Designing a minibinder against a SAM-dependent methyltransferase from Parachlamydiales

The chemical problem at this site is how to cover an exposed, largely hydrophobic stretch of helix with a small protein that must also keep its own fold. Leucine, isoleucine, valine and phenylalanine side chains offer few hydrogen bonds to guide a partner, and the polar groups among them need either water or a suitable counterpart. The target is a SAM-dependent methyltransferase from Parachlamydiales, possibly a single domain of it, and the binder is an 87-residue protein with three helices. All structures and binding effects described here are computed: they may be plausible, but none has been measured.

Target sequence: MPTAPAVSKTLFSNLSFLNLIEGKIYDLGAGWGSLVFPLAKEYPAKPVIGYENSLIPYLFCLIRAQVTAGRNVKIIHKNFYNVSLHDASLVVCYLYPGAMLKLKAKFEKELKPGCHVVSNTFTIPGWTPYDVWKTNDLYETKIYVYRIPGSISKT

Starting binder sequence: MKELVKEALEQVEEIQEFLAQEDGILAEIMKRFFSLIKKLLQYYYMYLQENVKNREEIIEKASEYGDQAEEVMEQIEEQAAIEAAAQ

The predicted pose of the binder on its target:
Amino acid sequence: MPTAPAVSKTLFSNLSFLNLIEGKIYDLGAGWGSLVFPLAKEYPAKPVIGYENSLIPYLFCLIRAQVTAGRNVKIIHKNFYNVSLHDASLVVCYLYPGAMLKLKAKFEKELKPGCHVVSNTFTIPGWTPYDVWKTNDLYETKIYVYRIPGSISKT
Amino acid sequence: MKELVKEALEQVEEIQEFLAQEDGILAEIMKRFFSLIKKLLQYYYMYLQENVKNREEIIEKASEYGDQAEEVMEQIEEQAAIEAAAQ
């Protein structure tokens, strides 16, 4: 049975193996905060930004952020399609296939070489994962990891 | 901010009205969840008032309801998975 704890455990067991570039960590669709807050704890020196457009989950996360010991978390009530990701070091998302297709174009336009994208359950269409992590439960939920390559025009 | 919290409280009340007509284990867990969310938002509304005494105590109460809601959310995920597997 895939749960937020099982996915979170798998994610954080493997994140240390990534060589993150300079920049901010983004949780696109923070929901009830199951990833954004542990991310802020794991990376206390990096700004961690959670975007949530649904009012009730946004307020839940905002209130939790006010009582969290870490000072590096920020919860923003905006549609993440409308904000820039140019300074991203790591992007984490748990969305649906249609959102991943829309995000594909945004990622190709905005993300710098070396940025990692980590997607719970859903692939980015046409992209080849850098790595795939799997939960240690009956459902074996897949977490897809991508790294933005340098382009030939940047050499 | 106070207006956003009032809007959220109205949305929670609409959800509670819908759930009041639902039966089953999952529905009962969801009723508990939104009851806790409502309390969290009510305390946060109090926190946002100017000249509130015991401001730190109020936000701690909101945090306690948030922790309880998180525990209940885990129960929702577990029960939903059980019901999906039974189909």

In the starting model, binder helix 1 lies along target L55, I56 and L59. Helix 2 covers target W32, L59, F60, I63 and Q66, while helix 3 meets target W32, F60, R64 and V67. Every mutation is in the binder, and each mutant is made from, and compared with, the best design so far, called the incumbent.

1. Y44N changes a helix 2 tyrosine that rests against target I63 and Q66 and hydrogen-bonds to the latter. The modelled interface deteriorates sharply, and the starting design remains the incumbent. The mutant cannot be placed reliably on the target. Asparagine can form hydrogen bonds, but it probably lacks both the reach to find Q66 and the broad ring that covers I63.

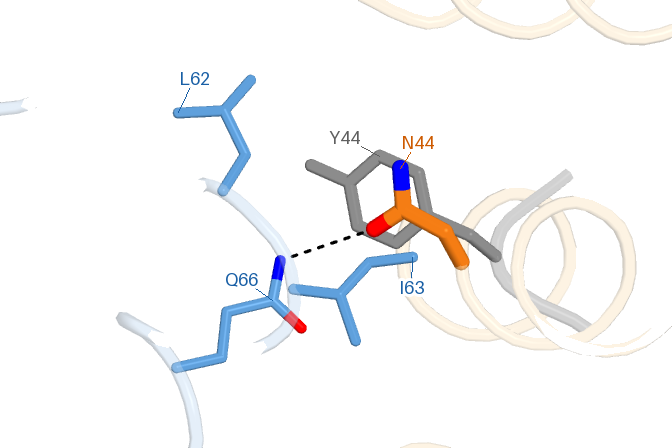
Y44N beside target L62, I63 and Q66, with the old side chain in gray, the new one in orange and target residues in blue. Throughout, dashed lines are the polar contacts of just the one model drawn; a bond that most other predictions lack is treated as absent in the text.

2. A69Y and E70R alter neighbours on helix 3, where the alanine touches target F60 and the glutamate forms a salt bridge with target R64. The result is a predicted loss, and neither is kept. The binding mode becomes uncertain. Tyrosine may crowd F60, and arginine would face a like charge, but the two effects cannot be separated.

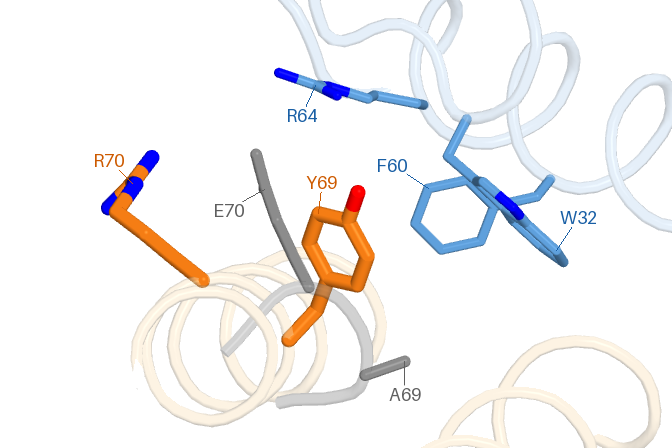
A69Y and E70R with target W32, F60 and R64.

3. Q11E puts a charge on a helix 1 glutamine that only grazes target L55 and I56. The modelled interface is essentially unchanged, so the incumbent stands. The glutamate rests against I56. Being similar in size to glutamine, it can presumably offer its methylene groups to the target while leaving its polar end in water.

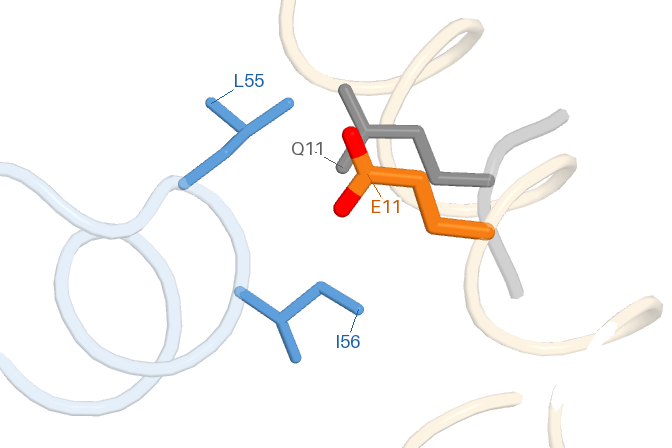
Q11E with target L55 and I56.

4. K39E reverses the charge of a helix 2 residue that has no persistent contact with the target. A large predicted gain follows, and this mutant becomes the incumbent. The glutamate does not engage the target either, so direct contacts offer no explanation. It may relieve repulsion among the basic residues of helix 2, or alter longer-range electrostatics.

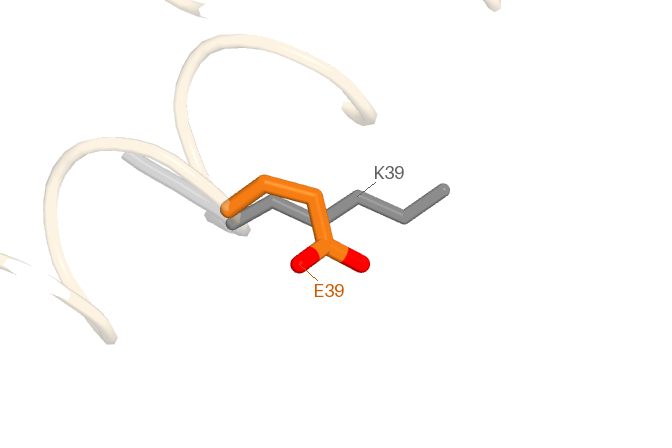
K39E, with no target residue near enough to be drawn.

5. F33M replaces the helix 2 phenylalanine that lies against target W32. The predicted loss is large, and F33 is retained. No dependable pose emerges for the mutant. Methionine is also hydrophobic, which suggests that the flat, rigid ring matters in meeting the tryptophan indole.

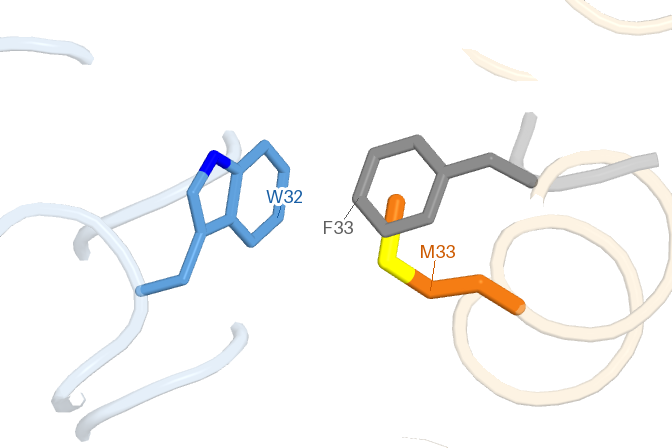
F33M with target W32.

6. I76V removes one methylene group from a helix 3 residue that makes no lasting target contact. The modelled interface deteriorates greatly, and the mutation is discarded. Valine likewise stays clear of the target, leaving the result unexplained by contacts. The isoleucine may support the binder's own packing.

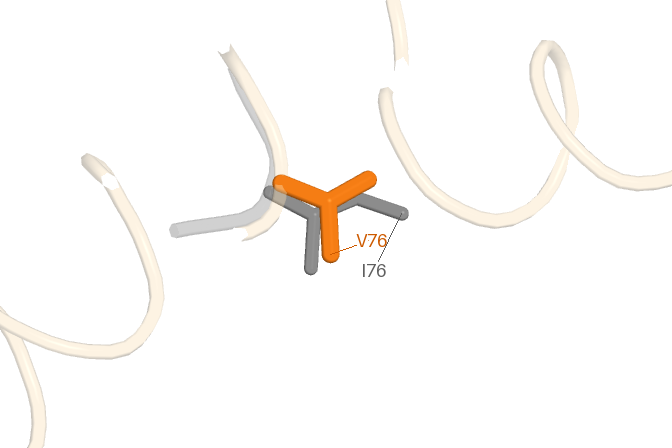
I76V, with no target residue within drawing range.

7. F33W, L41K and D67P come together. On helix 2, F33 meets target W32 and L41 meets target L59, while D67 on helix 3 has no regular partner on the target. This mutant shows a large predicted loss and is set aside. Its position on the target is unresolved, and any of the mutations could be responsible. Tryptophan needs more room, lysine brings a charge to a hydrophobic contact, and proline interrupts a helix's backbone hydrogen bonds.

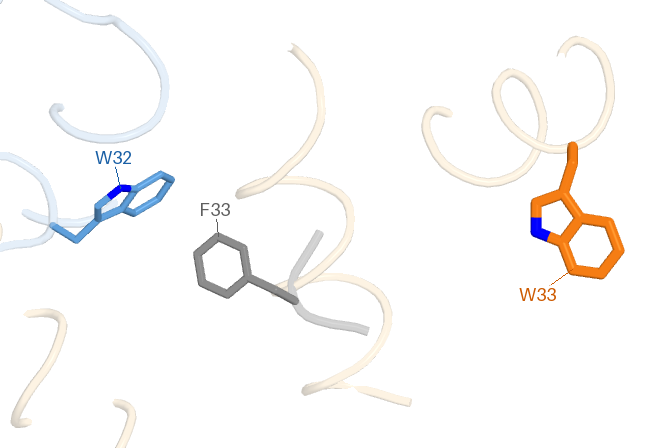
F33W with target W32, the mutant superposed on the earlier design's pose.

8. L4F, V12I and I59V exchange one hydrophobic side chain for another. Binder L4 and V12, on helix 1, touch target L55 and I56 respectively, and binder I59, on helix 3, touches target V67. The modelled interface deteriorates severely, leaving the incumbent in place. No trustworthy arrangement of the complex is found. Side-chain shape seems to matter in at least one of these places, since all remain nonpolar.

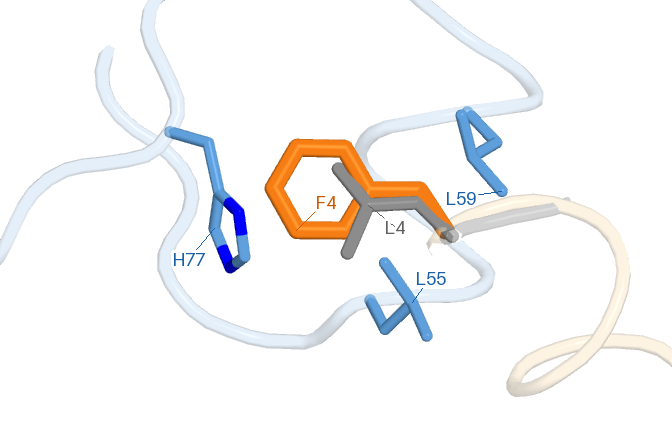
L4F with target L55, L59 and H77.

9. E7N, Y44E and A62S affect each of the helices. Binder E7 lies against target L55, Y44 holds target I63 and Q66, and A62 just brushes target I63. Again the predicted loss is large, and nothing is carried forward. The mutant has no well-defined pose. Removing the tyrosine ring could be sufficient, as it was in mutant 1, although the other mutations may contribute.

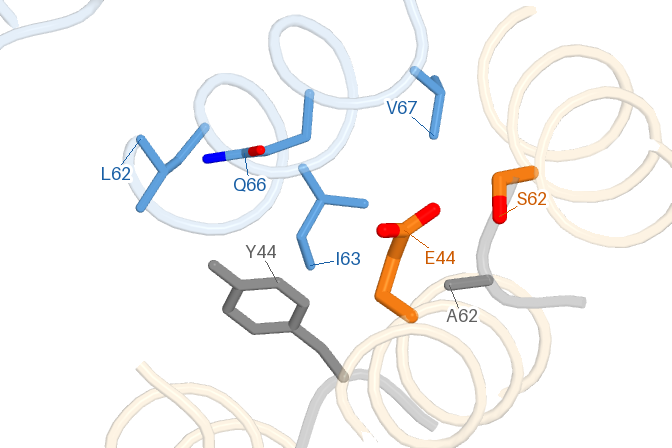
Y44E and A62S with target L62, I63, Q66 and V67.

10. I29L changes a helix 2 residue that does not engage the target, and A81E changes a helix 3 alanine that touches target Y139 and hydrogen-bonds to it through the backbone. The modelled interface deteriorates, and the pair is rejected. Binder L29 remains out of contact, while E81 still touches Y139 but lacks the hydrogen bond. Elsewhere, binder A69 gains contact with target F60 and binder I37 loses target W32. The larger glutamate may shift the end of helix 3, though its effect is not isolated.

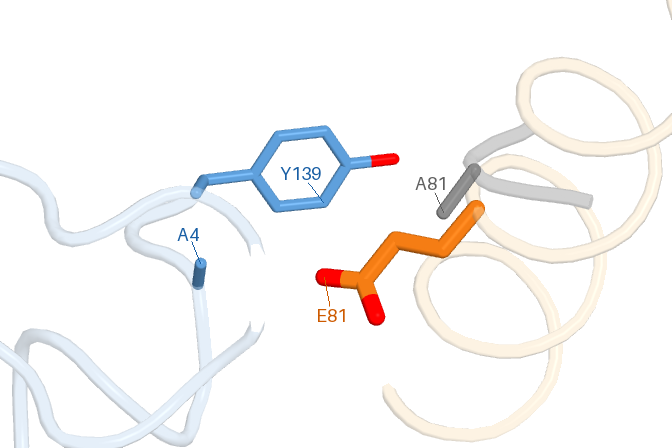
A81E with target A4 and Y139.

11. M1S, E7Y and E70N act on distant parts of the interface. The binder's terminal methionine covers target L59 and L62, E7 adjoins target L55, and E70 pairs with target R64. The outcome is a large predicted loss, so the incumbent holds. The model cannot settle on a binding mode. Serine offers little hydrophobic cover, tyrosine adds bulk, and asparagine cannot form a salt bridge; any of these might account for it.

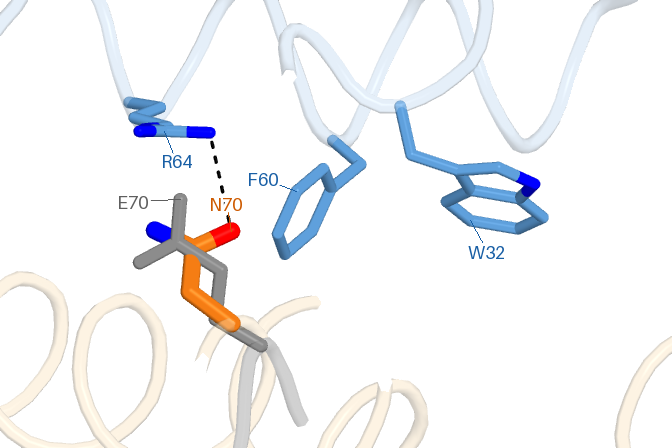
E70N with target W32, F60 and R64.

12. I29L returns, now with F34Y on helix 2 and V72T on helix 3. None of the original residues is in sustained contact with the target. The modelled interface improves, and all three mutations join K39E in the incumbent. Binder Y34 lightly touches target W32, whereas L29 and T72 remain apart from the target. So marginal a contact explains little, and the added hydroxyl groups or altered internal packing may be involved. I29L has now appeared in both a loss and a gain, so its own effect is unknown.

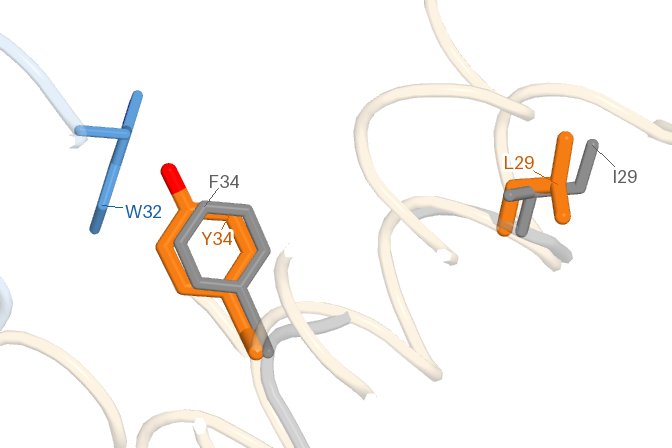
F34Y and I29L with target W32.

13. E77Y places an aromatic ring on helix 3, where the glutamate touches target P2. There is no appreciable predicted change, and E77 stays. The tyrosine spreads across target P2, T3, A4 and P5. This terminal segment may be too mobile for wider coverage to bring much benefit.

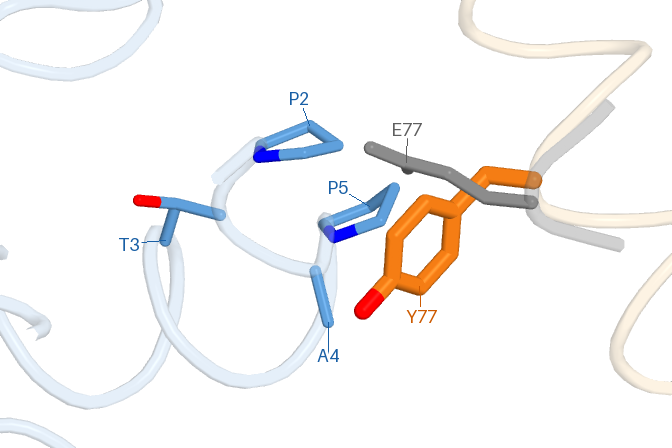
E77Y with target P2, T3, A4 and P5.

14. V5L and F33L introduce leucines on helices 1 and 2, in place of residues that meet target L59 and W32 respectively. A predicted loss results, and the incumbent is unchanged. Binder L5 keeps the contact with L59, but L33 no longer holds W32. Binder I37 also loses target F60, and binder M73 moves from target P2 to F60. Together with mutant 5, this suggests that a non-aromatic side chain serves W32 poorly, although V5L may share the blame.

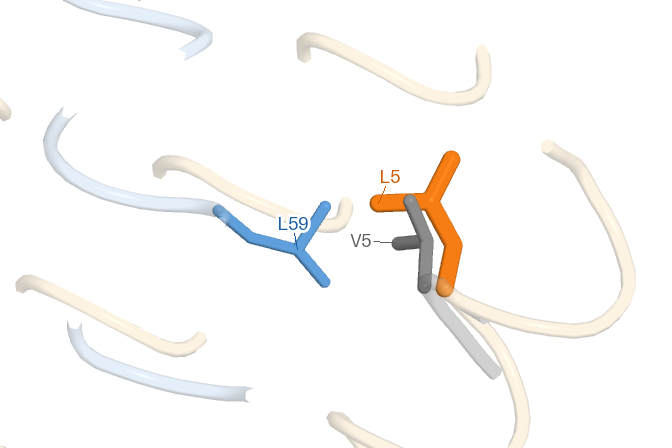
V5L with target L59.

15. E56A removes an acidic side chain from helix 3, at a position without a stable target contact. The modelled interface neither improves nor deteriorates noticeably, and the mutation is not adopted. Alanine also makes no contact. Both residues suit a helix, and this charge appears dispensable.

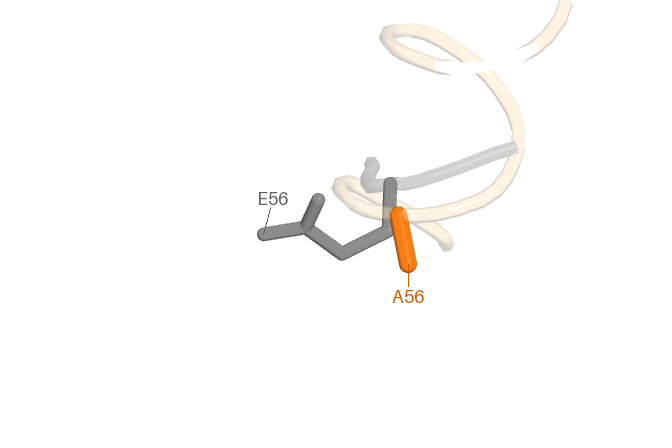
E56A, with no target residue close enough to show.

16. V52K changes a binder loop residue that lies away from the target. The prediction is about level with the incumbent, which is kept. The lysine finds no target partner, and the loop probably accommodates it by exposing the charge to solvent.

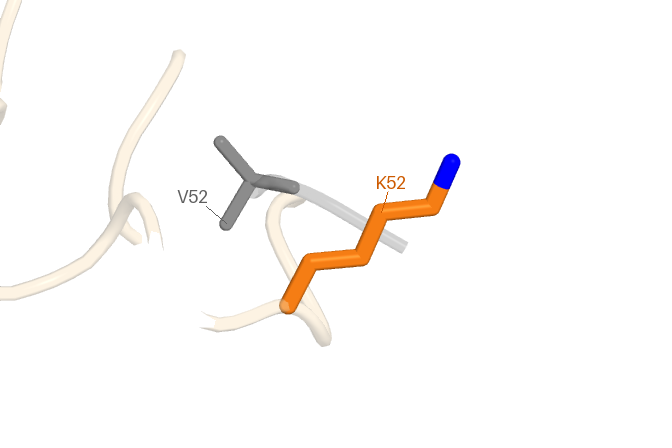
V52K, with the earlier binder superposed on the mutant's pose and no target residue near enough to draw.

17. Y34F, V52A and Q79E combine a reversion on helix 2 with mutations in the loop and helix 3. Of the old residues, only Y34 reaches the target, skimming W32. The modelled interface deteriorates, so the set is dropped. Binder F34 still skims W32, and A52 and E79 make no regular contact. Binder E77 gains target P5, while binder A84 touches target Y139 and A85 hydrogen-bonds to it through the backbone. These additions do not explain a loss. The result is consistent with a useful hydroxyl at position 34, but does not establish one.

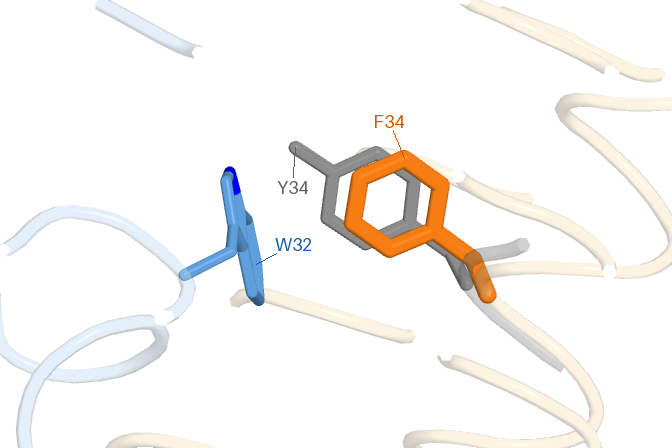
Y34F with target W32.

18. M46I alters a helix 2 residue that does not engage the target, and A62L enlarges the helix 3 alanine that brushes target I63. The pair brings a predicted gain and enters the incumbent. Binder I46 stays out of contact, while binder L62 nestles against target I63 and V67. Some contacts lapse: binder V5 with target L59, binder I37 with target W32, and binder S63 with target V67. Leucine plausibly fills hydrophobic space that alanine left open, though M46I may also contribute.

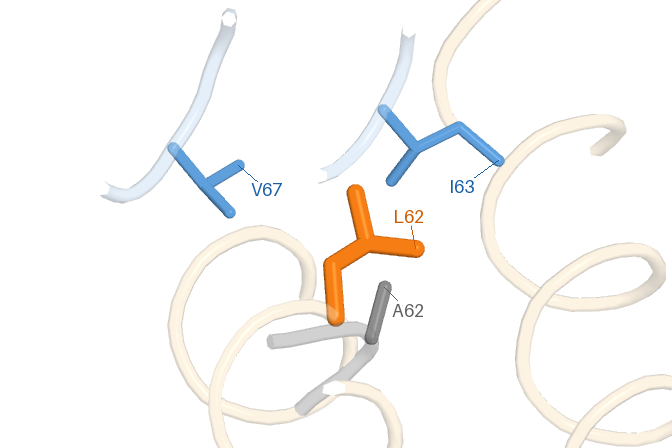
A62L with target I63 and V67.

Mutant 18 is the best design overall. It carries I29L, F34Y, K39E, M46I, A62L and V72T, and its confidently modelled interface represents a large predicted gain over the start.

Final binder sequence: MKELVKEALEQVEEIQEFLAQEDGILAELMKRFYSLIKELLQYYYIYLQENVKNREEIIEKLSEYGDQAEETMEQIEEQAAIEAAAQ

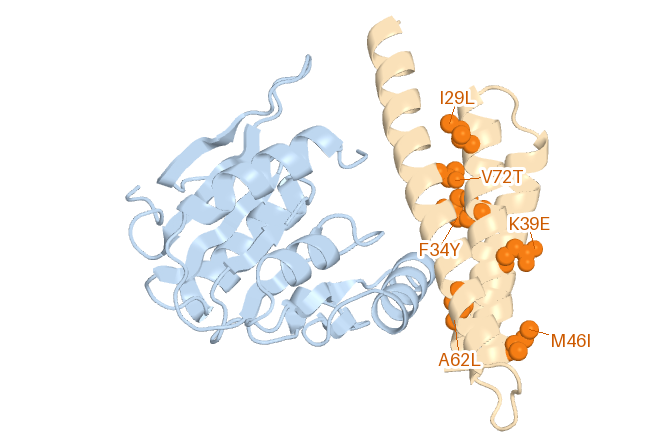
The whole final complex, with the target in pale blue, the binder in pale orange and side chains that differ from the start as orange spheres.

The predictions favor a closely fitted hydrophobic face with polar partners at its margins. Single mutations give the clearest support to binder F33, whose ring meets target W32, and binder Y44, which covers target I63 and hydrogen-bonds to Q66. In the final model, binder L4, A8 and V12 cover target L55 and I56, and binder I37, L40, L41 and A69 cover target L59, F60 and I63. Binder I59 and L62 supply aliphatic bulk near target V67. Target R64 is met by the carboxylates of binder D67 and E70 and a backbone hydrogen bond from S63, so acidic residues appear suitable there, although neither is tested alone.

Away from the target, the predictions favor glutamate at binder position 39 and isoleucine at 76, whereas positions 52 and 56 tolerate the changes tried. They argue against giving up the rings at 33 and 44 and, less directly, against charge within the hydrophobic face, proline in a helix, or loss of the acid facing R64. Additional contact with the target's N-terminus or Y139 comes with no predicted benefit in these mutants.